Researcher: A valine sits on an accessible strand of the target, large ribosomal subunit protein uL14c from Mesangiospermae, with charged residues nearby. The binder is an antibody Fv, numbered sequentially along each chain.

Target: MIQSQTHLNVADNSGARELMCIRIIGTSNRRYAHIGDVIIAVIKEAVPNSPLERSEVIRAVIVRTSKELKRDNGMIIRYDDNAAVVIDQEGNPKGTRIFGAIARELRQLNFTKIVSLAPEVL

Starting design: VH: QVQLVQSGAEVKKPGSSVKVSCKASGGTDSSYAYNWVRQAPGQGLEWMGGILPNVGLPNYAQKFQGRVTITADKSTSTAYMELSSLRSEDTAVYYCARDNGKKLKFVGDMAVWGQGTTVTVSS VL: QSVLTQPPSASGTPGQRVTISCSGSSSNIGSNYVNWYQQLPGTAPKLLIYDNNKRPSGVPDRFSGSKSGTSASLAISGLQSEDEADYYCAAPEDPVLESVFGGGIKLTVL

Modeller: That is target V57, whose backbone pairs with VH L104. All structures and binding effects here come from prediction, so they are plausible estimates rather than measurements.

Researcher: How does VL P95W+L97I fare? In CDR-L3, the proline grazes target Q5 and M20, and the leucine rests on target V42.

Modeller: Predicted binding is sharply reduced, and no reliable pose emerges. Added bulk or altered branching may spoil the fit. The starting design remains the template.

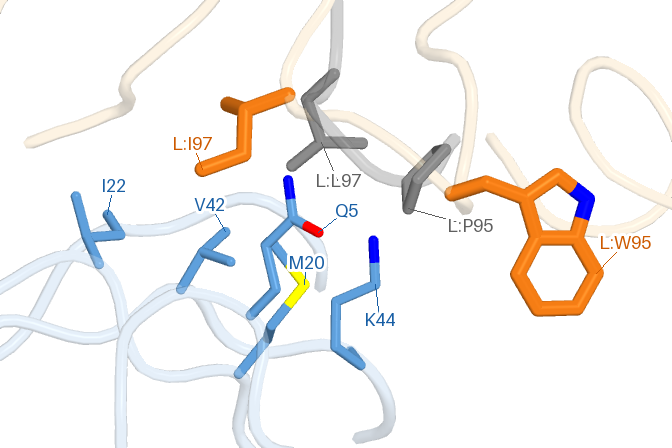
VL P95W+L97I near target Q5, M20 and V42, with old side chains gray, new ones orange and target residues blue. Throughout, dashed lines are the polar contacts of just the one model drawn; a bond that most other predictions lack is treated as absent in the text.

Researcher: And VH L104N+G108P, in CDR-H3? The leucine also lies against target V57, while the glycine has no lasting contact.

Modeller: This mutant is inferior by the score. Its placement is uncertain, so lost hydrophobic contact and a stiffened loop are only possible causes.

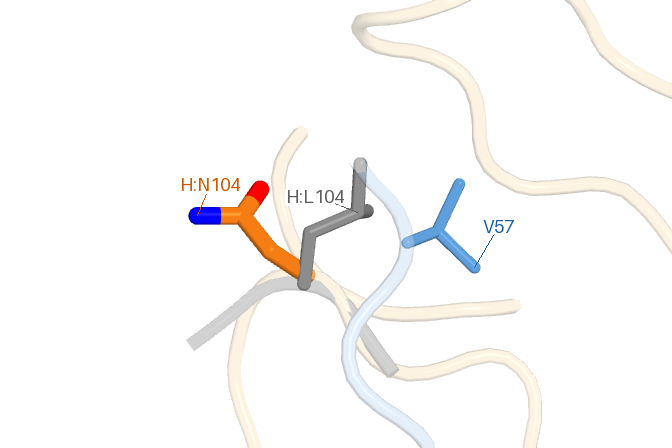
VH L104N beside target V57.

Researcher: What about VH V55F + VL Y33D? The CDR-H2 valine brushes target R23 and I40, and the CDR-L1 tyrosine skims target E53.

Modeller: The pair is expected to enhance affinity and joins the template. VH F55 covers target I40, V57 and R59, while VL D33 forms a salt bridge with target R54. Fuller packing and complementary charge could both contribute.

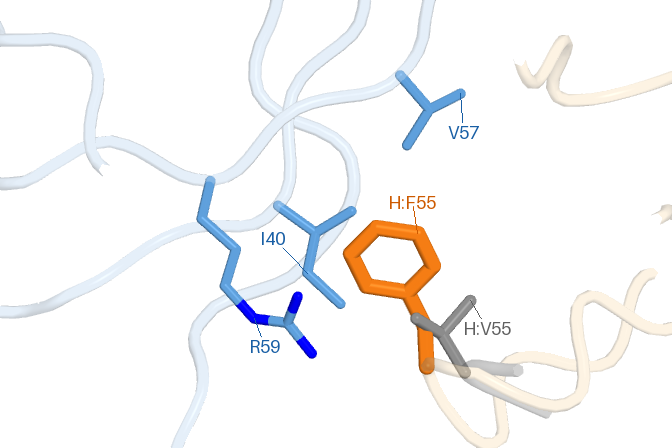
VH V55F with target I40, V57 and R59.

Researcher: Suppose those residues, on that patch and target R54 respectively, grow through VH F55W + VL D33E?

Modeller: That is predicted to diminish binding greatly. No dependable pose results; either site may lack room for a larger side chain.

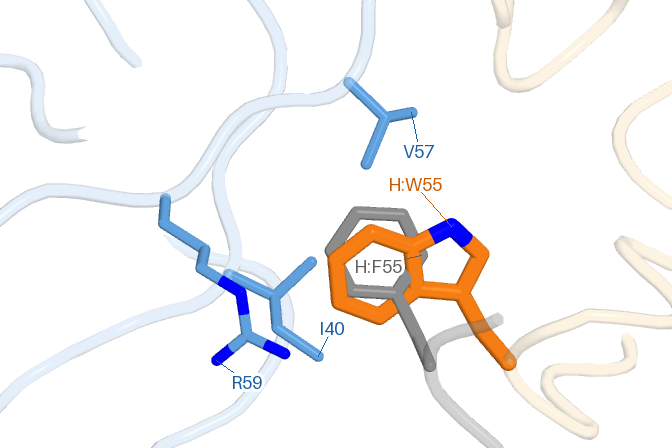
VH F55W with target I40, V57 and R59.

Researcher: What of VH L57I + VL D94K? The CDR-H2 leucine now contacts target R23 and I40, and the CDR-L3 aspartate just reaches target K44.

Modeller: It is far inferior by the score, without a trustworthy pose. Lysine may repel target K44, or isoleucine's branching may fit poorly.

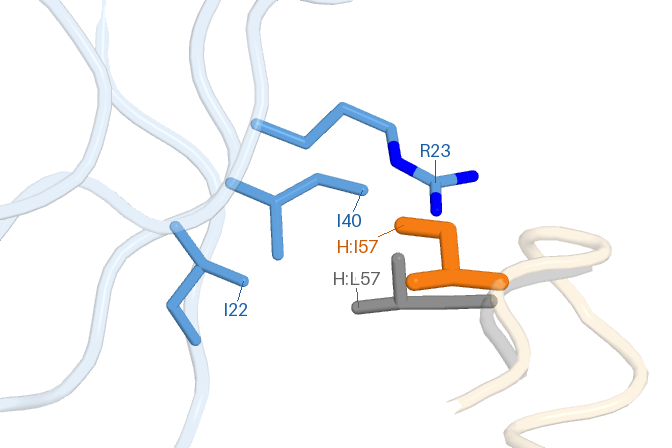
VH L57I, overlaid on the template's pose, near target I22, R23 and I40.

Researcher: And VH F55R + VL D33G, replacing the ring on target I40, V57 and R59 and the acid paired with target R54?

Modeller: Predicted binding is greatly reduced. VH R55 brings positive charge close to target R59, and glycine loses the salt bridge. Both plausibly cost something.

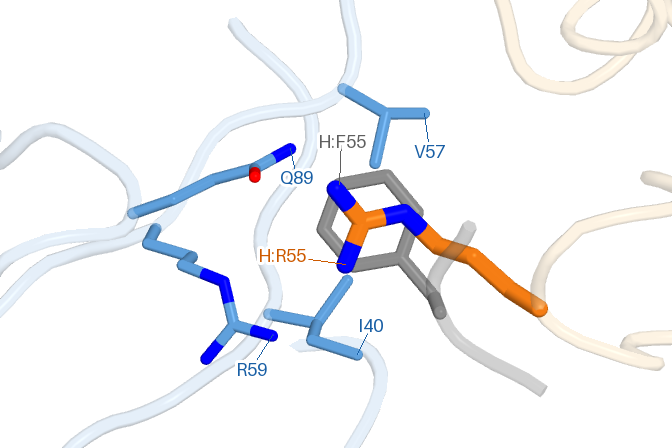
VH F55R among target I40, V57, R59 and Q89.

Researcher: How about VH D29F + VL P95I? The CDR-H1 aspartate has no persistent contact, and the proline leans on target Q5.

Modeller: This mutant is superior by the score and becomes the template. VL I95 makes a backbone hydrogen bond to target Q5, and VH P58 gains one to target R23. VH F29 finds no steady partner, so contacts cannot explain any part it plays.

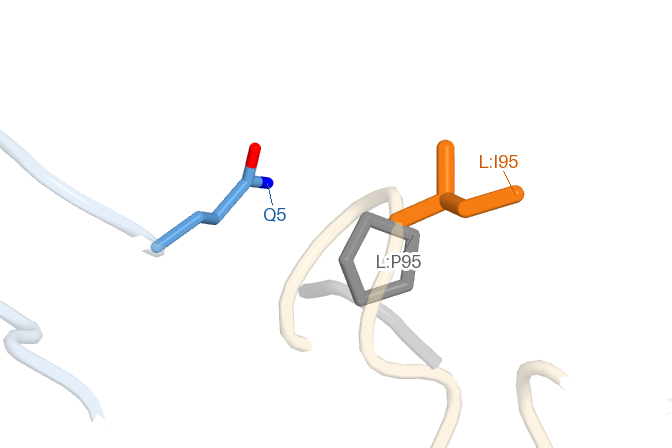
VL P95I beside target Q5.

Researcher: What happens with VH F55E+L57D? The phenylalanine covers target I40, V57 and R59, and the leucine meets target R23 and I40.

Modeller: It is expected to reduce affinity substantially. VH E55 still touches target I40 and forms a salt bridge with target R59, while VH D57 makes a backbone hydrogen bond to target R23. These apparently cannot repay the lost hydrophobic surface.

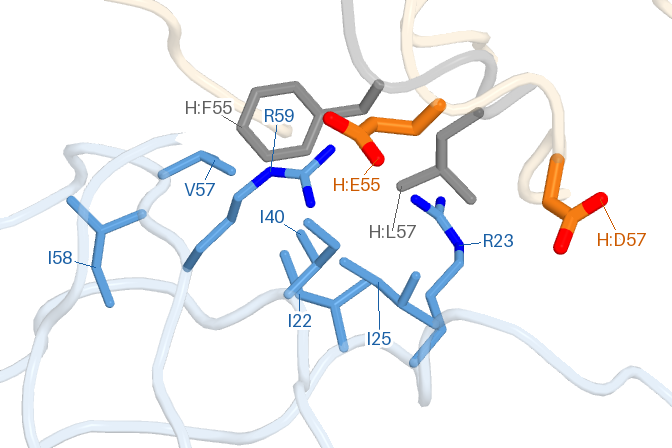
VH F55E+L57D with target R23, I40, V57 and R59.

Researcher: And VH P58D + VL I95P? The old residues make backbone hydrogen bonds to target R23 and Q5, respectively.

Modeller: Predicted binding is improved, and both substitutions are carried forward. In CDR-H2, VH D58 keeps the backbone bond and adds a salt bridge with target R23, while the restored VL P95 rests on target Q5. The charge pair is a likely contributor, though not isolated.

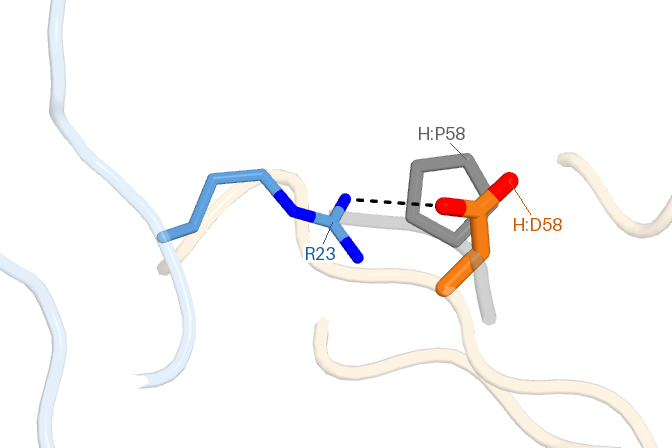
VH P58D beside target R23.

Researcher: What about VH N54L + VL S99A? The CDR-H2 asparagine has a backbone hydrogen bond to target R59; the CDR-L3 serine lacks a stable contact.

Modeller: The mutant is predicted to diminish binding. VH L54 touches target Q89 instead, perhaps a poor trade, although the alanine could also matter.

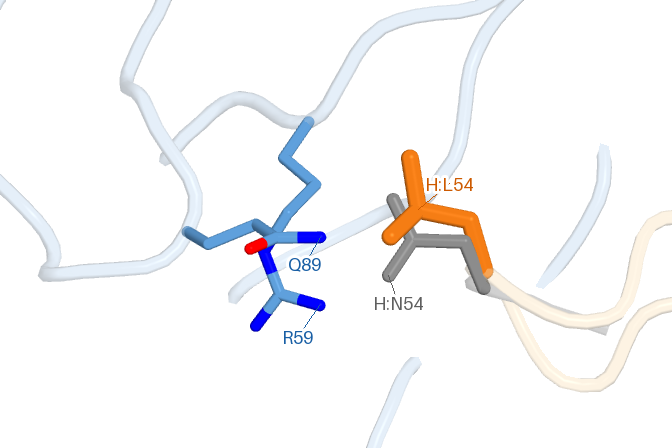
VH N54L with target R59 and Q89.

Researcher: How does VH G56H+K105T compare? The CDR-H2 glycine grazes target R23, and the CDR-H3 lysine lies along target S55.

Modeller: By the score, it is inferior. VH H56 makes a backbone hydrogen bond to target R23, and VH T105 bonds to the backbone of target S55. However, VH D58 loses both links to target R23, which may outweigh those gains.

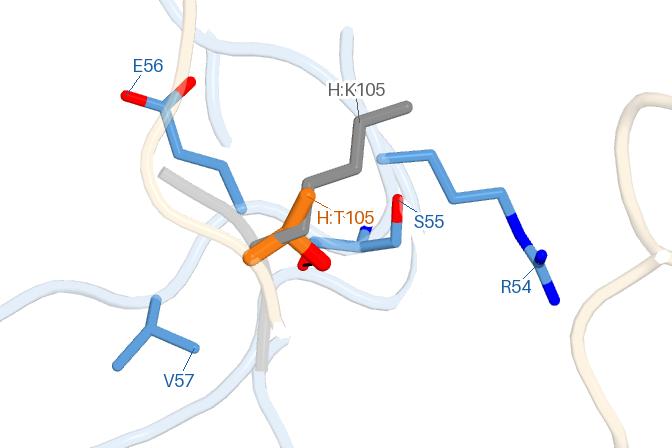
VH K105T near target R54, S55, E56 and V57.

Researcher: And VH D58W + VL N32E? The aspartate pairs with target R23, while the CDR-L1 asparagine lightly touches target R54 and S55.

Modeller: Together they are expected to reduce affinity. VL E32 gains salt bridges with target K44 and R54, but VH W58 keeps only the backbone bond, and VH F106 loses its packing against target I22 and V57. The losses seem to dominate.

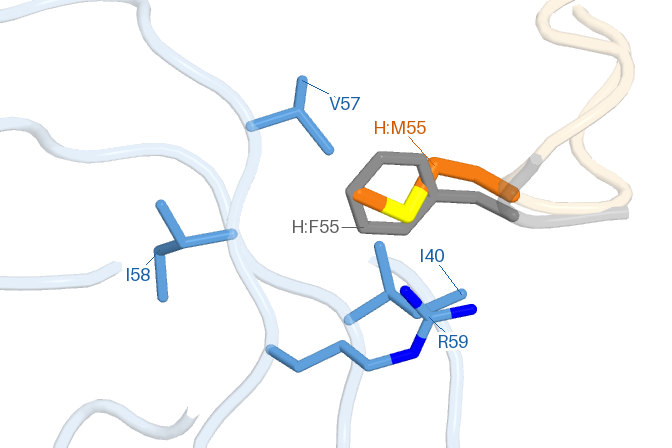
VH F55M with target I40, V57, I58 and R59.

Researcher: What of VH F55E + VL L104H?

Modeller: Two mutants need setting straight here. The substitution L104H belongs to VH, and VH F55M + VL V96H comes before the VH D58W mutant, on the same template. There the ring spans target I40, V57, I58 and R59, and the CDR-L3 valine brushes target Q5. Predicted binding is reduced. VL H96 hydrogen-bonds to target Q5, but methionine reaches only target I40 and V57, suggesting that the ring's breadth matters.

Researcher: So does VL N32E, paired with VH D58W, enter the template?

Modeller: No, neither mutant is carried forward, and the glutamate's separate effect is unknown.

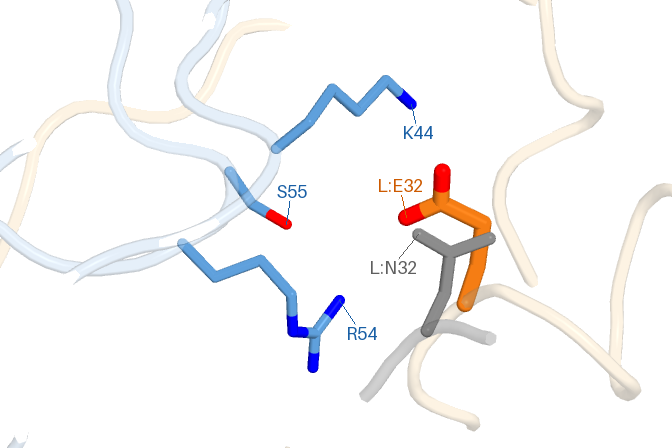
VL N32E with target K44, R54 and S55.

Researcher: Then VH F55E+L104H? The ring spans that same patch, and the leucine pairs with the backbone of target V57.

Modeller: It is predicted to diminish binding severely. VH H104 keeps the pairing and lies against target V57, but VH E55 packs against only target I40. VH N54 and D58 also lose their bonds to target R59 and R23, suggesting a loosened CDR-H2.

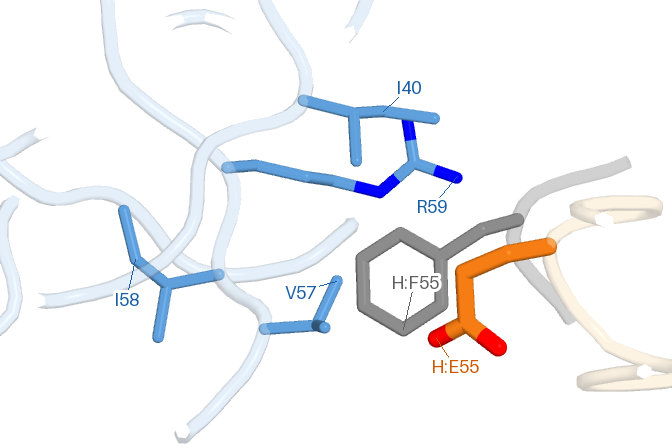
VH F55E with target I40, V57, I58 and R59.

Researcher: Which design is best overall?

Modeller: The one carrying VH D29F+V55F+P58D and VL Y33D, far superior to the start by the score and with a confidently predicted interface: VH: QVQLVQSGAEVKKPGSSVKVSCKASGGTFSSYAYNWVRQAPGQGLEWMGGILPNFGLDNYAQKFQGRVTITADKSTSTAYMELSSLRSEDTAVYYCARDNGKKLKFVGDMAVWGQGTTVTVSS VL: QSVLTQPPSASGTPGQRVTISCSGSSSNIGSNDVNWYQQLPGTAPKLLIYDNNKRPSGVPDRFSGSKSGTSASLAISGLQSEDEADYYCAAPEDPVLESVFGGGIKLTVL

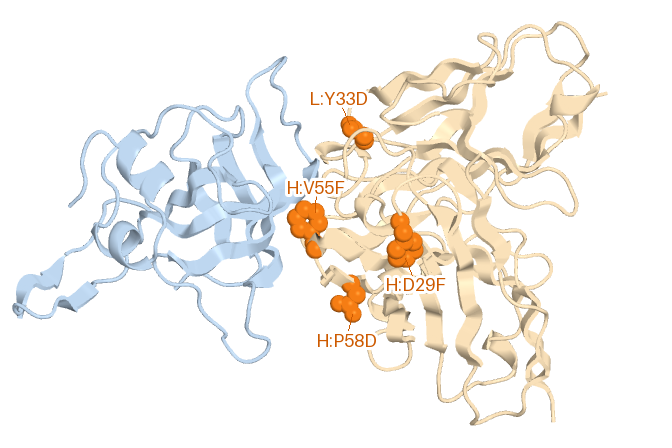
The final complex, with target pale blue, binder pale orange and side chains differing from the start as orange spheres.

Researcher: What does this target want from a binder?

Modeller: The predictions favor a hydrophobic centre: phenylalanine at VH 55 over target I40, V57, I58 and R59, supported by VH L52, L57 and F106, with VH L104 pairing to the target strand and VL L97 on target M20 and V42. Around it they favor aspartates at VH 58, VL 33 and VL 94, facing target R23, R54 and K44. They disfavor charge, methionine or tryptophan at VH 55, lysine at VL 94, and isoleucine replacing VH L57 or VL L97. Because the substitutions come in pairs, each single preference remains an inference.